Nanobody design against a Myxococcales methyltransferase

The target was a SAM-dependent methyltransferase from a Myxococcales bacterium.

Target sequence: MRILTLLARPGLELSEAVTSPDGLPLLGRGTRLTRRHLRLLHGEGVRTLQVEDDPRVEPWEQVPPVPEWQRALDERFAPVEADRRMQALKQAVRAVYTDFLFDLET

Starting nanobody, numbered sequentially along the chain: QVQLQESGGGLVQAGGSLRLSCAASGSISSFNSVGWYRQAPGKQRELVAHSTSSGRIHYADSVKGRFTISRDNAKNTVYLQMNSLKPEDTAVYYCNAVKLVPGGPAEDYWGQGTQVTVSS

Predicted starting complex, target first:
């Protein structure tokens, strides 16, 4: 599951390696996060983490996968598909979400 | 276990060019990042450039447009082409390689350094 680094807690386990926004390797896959690791990741500007599933993580603490988010956005705007103004709004929402909430900005 | 050895340092006049090489005793394609740091007298070591295994390249602002990092995986060698050199570029240049290790922090490997001196 993908979570915000800001919401990450000690004891979560990385399901993927972590690099800085500049591509510097920081932590390997399978690292069990400590407070020291979280300080490193915050200092390096890491925005999100991929962690192993953990029952302590609430659904609202997660960053949804891109395909799931895209389907939810499409579903939200489906009743107004023919409305040109609502389609412009949909594209603006897509752009903001893509730019600020996913590691695609690295 | 992996050893890194720099070469190509020396004395050069301002505006000149120099090419640094870093030979690795093992495969550089196994590293997640390779690059160059430098340390001037009385200053902290700073990043100059690095190249990732995915092909990303990053330069410090102070060297952008003047320095070019490259690699030759077949020769296990990393290069730093330094053009338009300034006296401020005078430092010991260190080769660095970084490897992701499961379950912990990434591992750093360092060369011994090569002196670059730019005269005015």
């Amino acid at each position: 599951m993908r979570i915000l680094t800001l919401l990450a807690r000690p004891g979560l386990e990385l399901s993927e390696a972590v690099t800085s926004p500049d591509g510097l390797p920081l932590l390997g896959r399978g690292t069990r996060l400590t407070r020291r690791h979280l300080r490193l990741l915050h200092g390096e500007g890491v925005r999100t983490l991929q962690v192993e599933d953990d029952p302590r993580v609430e659904p609202w603490e997660q960053v949804p996968p891109v395909p799931e988010w895209q389907r939810a956005l499409d579903e939200r705007f489906a009743p107004v598909e023919a409305d040109r103004r609502m389609q412009a709004l949909k594209q603006a929402v897509r752009a903001v979400y893509t730019d600020f909430l996913f590691d695609l900005e690295t | 276990q992996v050893q890194l050895q720099e070469s190509g340092g020396g004395l050069v006049q301002a505006g000149g060019s120099l090419r640094l090489s870093c030979a690795a005793s093992g495969s550089i394609s196994s590293f997640n990042s390779v690059g160059w740091y430098r340390q001037a007298p009385g200053k902290q070591r700073e990043l100059v450039a690095h190249s990732t295994s995915s092909g990303r390249i990053h330069y410090a602002d102070s060297v952008k447009g003047r320095f070019t990092i490259s690699r030759d995986n077949a020769k296990n060698t990393v290069y730093l082409q330094m053009n338009s050199l300034k006296p401020e570029d005078t430092a010991v240049y260190y080769c660095n390689a970084v490897k992701l290790v499961p379950g912990g922090p990434a591992e750093d490997y360092w060369g011994q350094g090569t002196q670059v001196t730019v005269s005015s």

However plausible they seem, the structures and binding effects described here were computed, not measured.

The first mutant put phenylalanine in place of Leu100, a nanobody CDR3 residue that rested against the target's Ala17 and Pro25. Predicted binding was essentially unchanged, so the starting design stayed as the baseline. The ring also reached target Val18, Thr19 and Leu27, but the wider contact apparently added little.

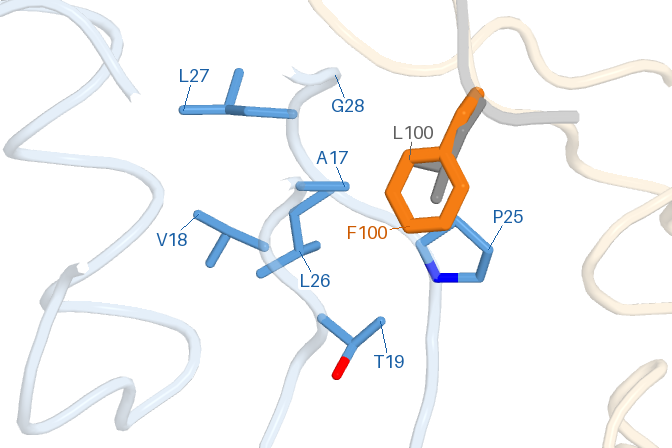
Phenylalanine (orange) in place of Leu100 (gray), with target residues including Ala17, Pro25 and Leu27 in blue. In every panel, a dashed line is a polar contact in that particular model; the text goes by what most predictions agree on, which may be fewer bonds.

Methionine in place of Leu100 was paired with leucine in place of Gly103, whose backbone hydrogen-bonded to that of target Arg29. The pair was computed to be highly unfavorable. No reliable bound structure emerged. Glycine may have allowed a backbone shape that leucine resists, though this mutant alone could not separate the swaps.

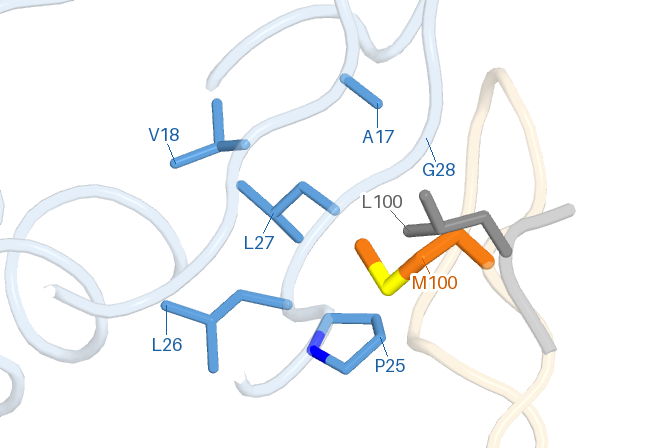
Methionine in place of Leu100, overlaid on the baseline pose near target Ala17, Pro25 and Leu27.

Another mutant combined leucine in place of Ser33, in CDR1, with alanine in place of Pro105, in CDR3. The original residues touched target Pro25 and Leu27, respectively. Together the swaps were expected to hurt badly. The nanobody could not be placed with confidence, leaving crowding at 33 and lost packing at 105 as possible causes.

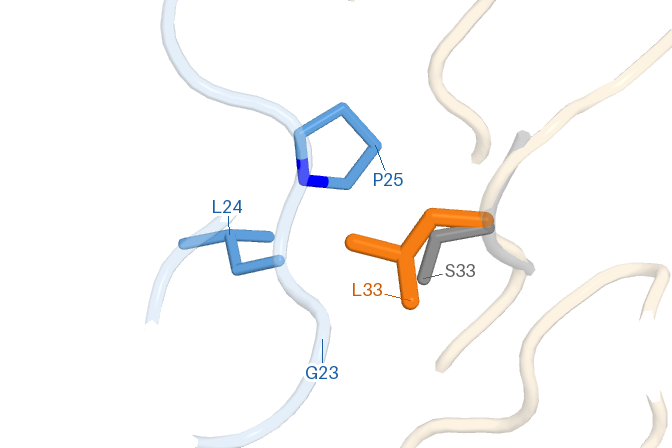
Leucine in place of Ser33, overlaid on the baseline pose beside target Gly23, Leu24 and Pro25.

Tryptophan in place of Leu100 changed the side chain facing target Ala17 and Pro25. It was predicted to diminish binding sharply. Its contacts were uncertain, but since phenylalanine was tolerated, the larger indole may have exceeded the available room.

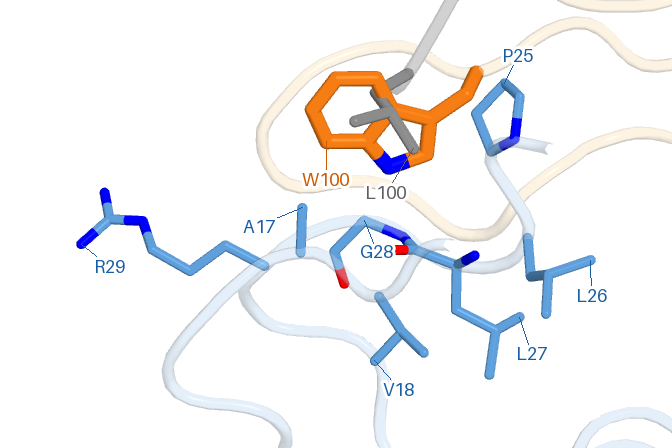
Tryptophan in place of Leu100, near target Ala17, Val18 and Pro25 through Arg29.

Tyrosine went in place of Val98, a CDR3 residue lying against target Pro25. This was predicted to destabilize the complex severely. The model gave no dependable binding arrangement, perhaps because a broad, rigid ring fitted poorly so near the target loop.

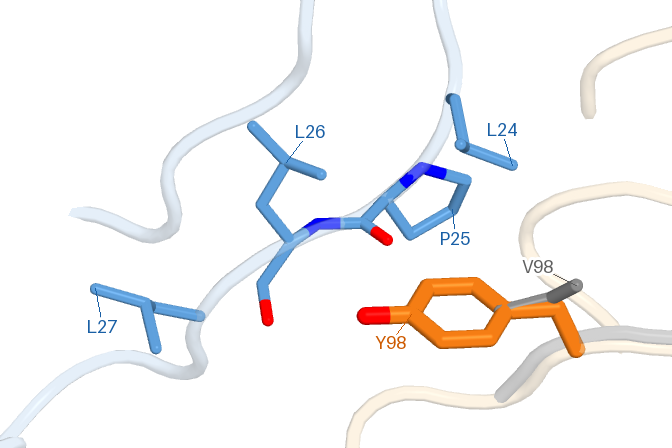
Tyrosine in place of Val98, overlaid on the baseline pose with target Leu24 through Leu27.

Arginine in place of Ser33 exchanged a small neighbor of target Pro25 for a long, charged one. The swap was computed to be unfavorable. Its contacts could not be trusted, but the position may have lacked space for arginine.

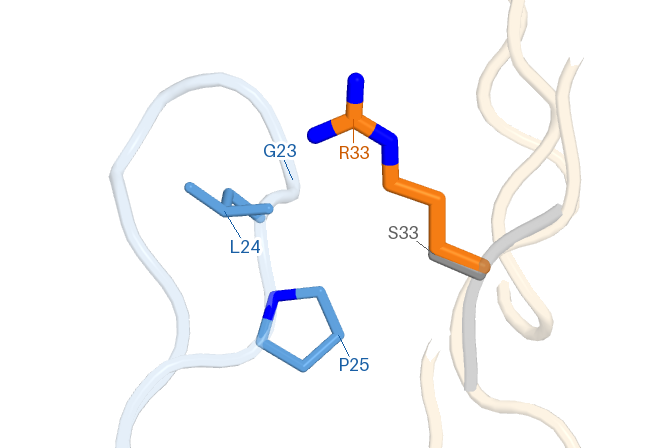
Arginine in place of Ser33, beside target Gly23, Leu24 and Pro25.

Serine in place of Pro105 came with methionine in place of Ala106. The proline had touched target Leu27, while the alanine sat against target Pro25 and Leu26 and shared a backbone hydrogen bond with the latter. The combination was expected to hurt greatly. No convincing complex resulted. Methionine might have disturbed the backbone pairing, or serine might have sacrificed nonpolar contact.

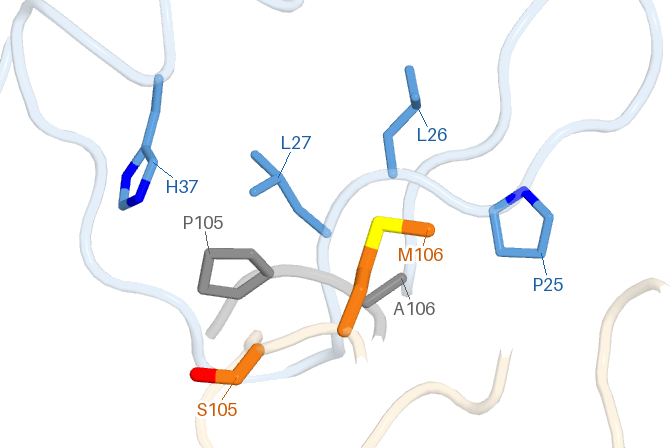
Serine in place of Pro105 and methionine in place of Ala106, overlaid on the baseline pose with target Pro25 through Leu27 and His37.

With tyrosine in place of Ser33, an aromatic ring took the position beside target Pro25. This was predicted to diminish binding. The bound geometry was unclear, although the result, like that for arginine, suggested a site with little room.

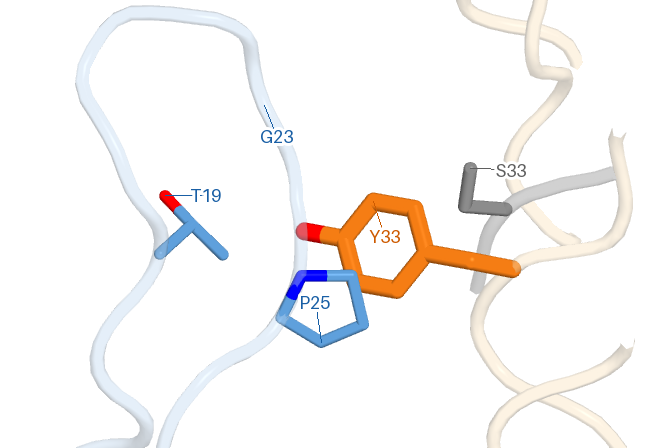
Tyrosine in place of Ser33, near target Thr19, Gly23 and Pro25.

Phenylalanine in place of Leu100 was combined with leucine in place of Gly103, altering residues that met target Ala17 and Pro25, and the Arg29 backbone, respectively. The mutant was computed to be strongly unfavorable. It had no well-defined pose. Because phenylalanine alone had been neutral, replacing the glycine was the likely cause, possibly by straining CDR3.

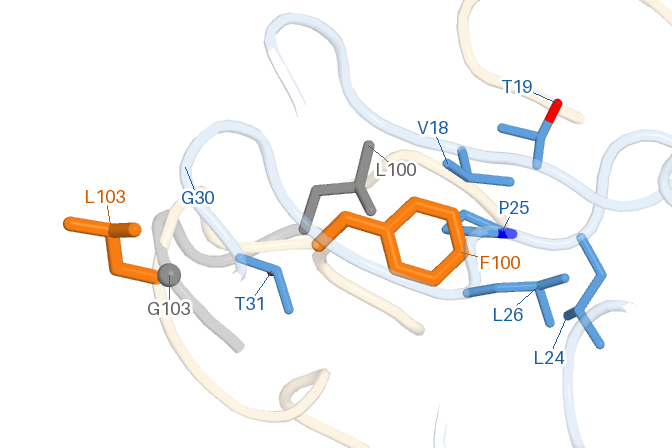
Phenylalanine in place of Leu100 and leucine in place of Gly103, overlaid on the baseline pose near target Val18, Pro25, Gly30 and Thr31.

In CDR2, tyrosine went in place of His50 and leucine in place of Arg56. The histidine had hydrogen-bonded to the target's Asp22 backbone and touched its Leu24; the arginine had bonded to its Pro21 backbone and touched Asp22. These swaps were predicted to destabilize the complex. The new contacts were unresolved, and loss of either hydrogen bond could have contributed.

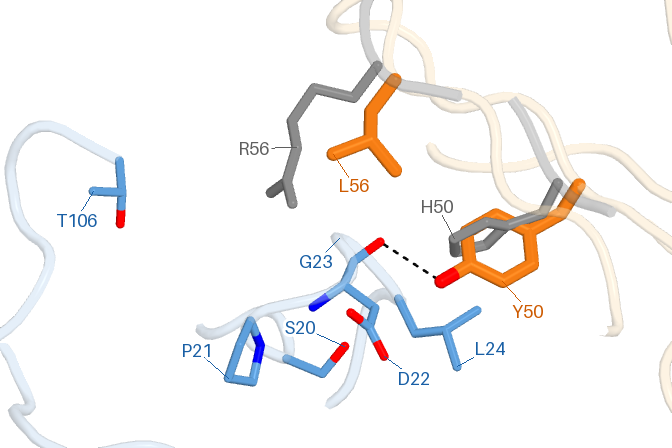
Tyrosine in place of His50 and leucine in place of Arg56, around target Ser20 through Leu24.

Arginine in place of Val98 put a long, flexible side chain where valine had met target Pro25. It was predicted to boost binding greatly, and this mutant replaced the starting design as the baseline. Arg98 lay against target Leu24 and Pro25 and hydrogen-bonded to the Pro25 backbone, while nanobody His50 gained packing against target Asp22. Unlike tyrosine, arginine could probably bend along the loop and present a donor to an exposed carbonyl.

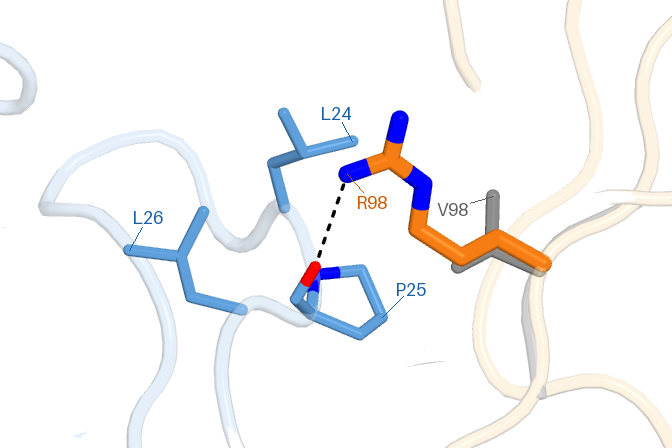
Arginine in place of Val98, with target Leu24, Pro25 and Leu26.

Alanine in place of Arg98 shortened the side chain that contacted target Leu24 and Pro25. Relative to the new baseline, this was expected to hurt. Alanine still touched Pro25 but lost Leu24 and the hydrogen bond, supporting the idea that arginine's reach and polar tip mattered.

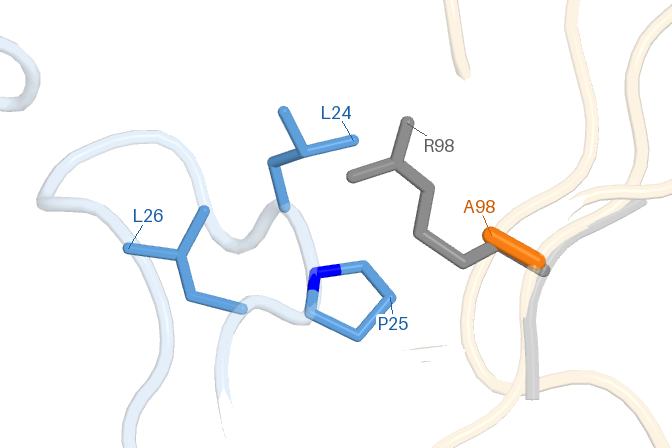
Alanine in place of Arg98, with target Leu24, Pro25 and Leu26.

Aspartate was put in place of Val101, a CDR3 residue that only grazed target Gly28. The swap was computed to be very unfavorable. Aspartate likewise just brushed Gly28, so local contacts did not explain the result. Elsewhere, nanobody Thr52, Leu100 and Pro105 lost contact with target Gly23, Ala17 and Leu27, respectively, suggesting a change in loop shape or seating.

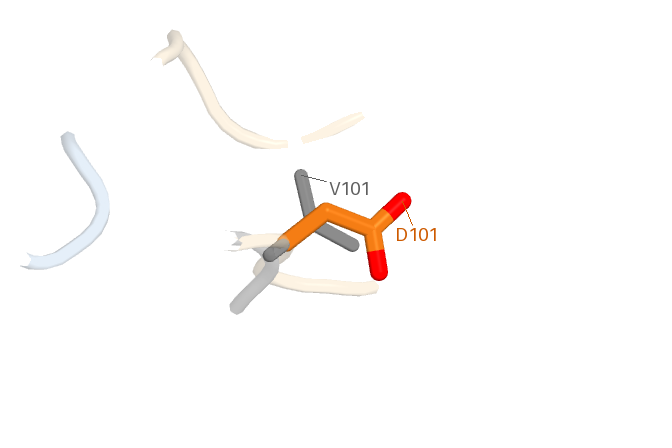
Aspartate in place of Val101, with no target residue near enough to be drawn.

Glycine in place of Ser33 removed the side chain resting on target Pro25. This was predicted to diminish binding. Glycine scarcely reached the proline, and nanobody His50 lost its packing against target Asp22. Serine thus seemed to fill a small space that glycine left empty and large residues overfilled.

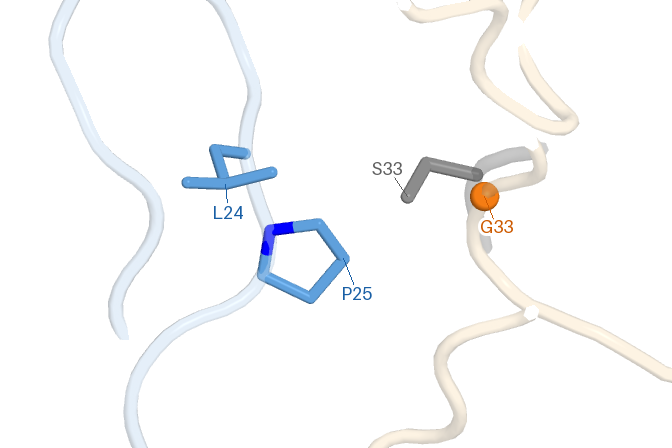
Glycine in place of Ser33, beside target Leu24 and Pro25.

Tyrosine in place of Pro102 was paired with phenylalanine in place of Pro105. The former proline had skimmed target Arg29, and the latter had leaned on target Leu27. The pair was expected to help, and both joined Arg98 in the baseline. Tyr102 settled against target Arg29 and Gly30, while Phe105 kept Leu27 and reached Arg36, His37 and Leu40 on a target helix. The rings probably buried more surface, though their separate shares were unknown.

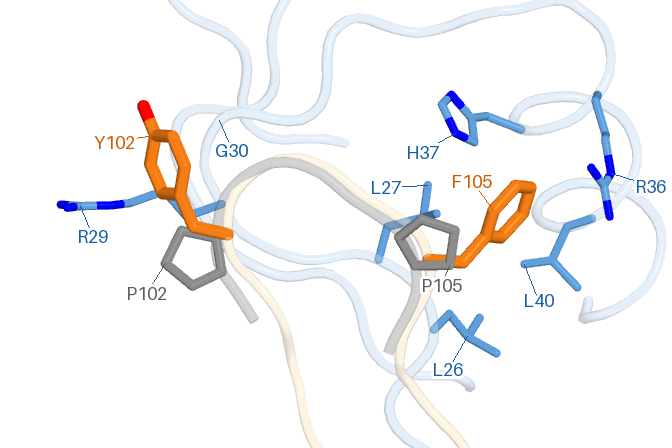
Tyrosine in place of Pro102 and phenylalanine in place of Pro105, with target Leu27, Arg29, Gly30, Arg36, His37 and Leu40.

Methionine in place of Phe105 replaced the ring spanning target Leu27 and the helix. It was computed to be unfavorable, so phenylalanine stayed. Methionine retained only Leu27, suggesting that a flexible hydrophobic chain could not substitute for the ring against the helix.

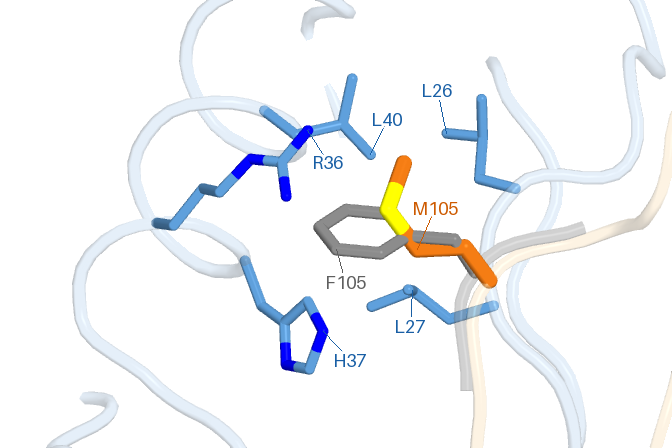
Methionine in place of Phe105, near target Leu27, Arg36, His37 and Leu40.

The best design carried arginine in place of Val98, tyrosine in place of Pro102 and phenylalanine in place of Pro105. Its interface was modelled with confidence, and the swaps together were predicted to boost binding greatly over the start.

Its sequence was: QVQLQESGGGLVQAGGSLRLSCAASGSISSFNSVGWYRQAPGKQRELVAHSTSSGRIHYADSVKGRFTISRDNAKNTVYLQMNSLKPEDTAVYYCNARKLVYGGFAEDYWGQGTQVTVSS

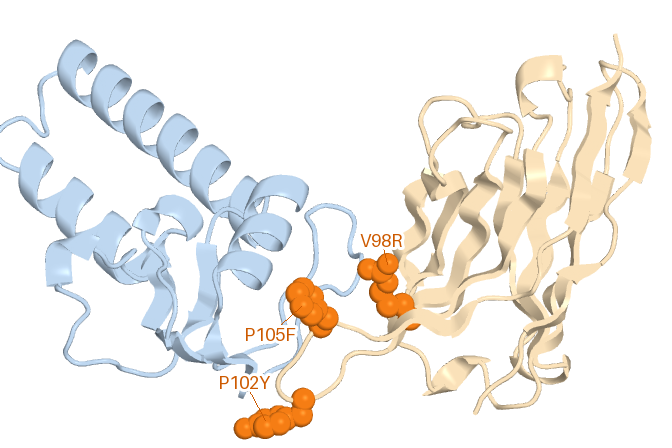
The whole final complex, with the target pale blue, the nanobody pale orange and the side chains changed from the start as orange spheres.

Overall, the predictions favored a binder that followed the target from Pro21 to Thr31, hydrogen-bonding to its backbone and surrounding its Pro25. On the nanobody, that meant a long, flexible donor, arginine, at 98, a small serine at 33, and leucine or phenylalanine at 100. Aromatic residues at 102 and 105 were favored as a pair, with the ring at 105 reaching the target helix. The best model also kept the hydrogen bonds from nanobody His50 and Arg56 and the backbone pairing through Gly103, Gly104 and Ala106.

The predictions argued against large residues or glycine at 33, tyrosine or alanine at 98, tryptophan at 100, aspartate at 101, leucine at 103 and methionine at 105. The swaps at 50, 56 and 106, and the small residues at 105, appeared only in unfavorable pairs, so their individual effects remained open.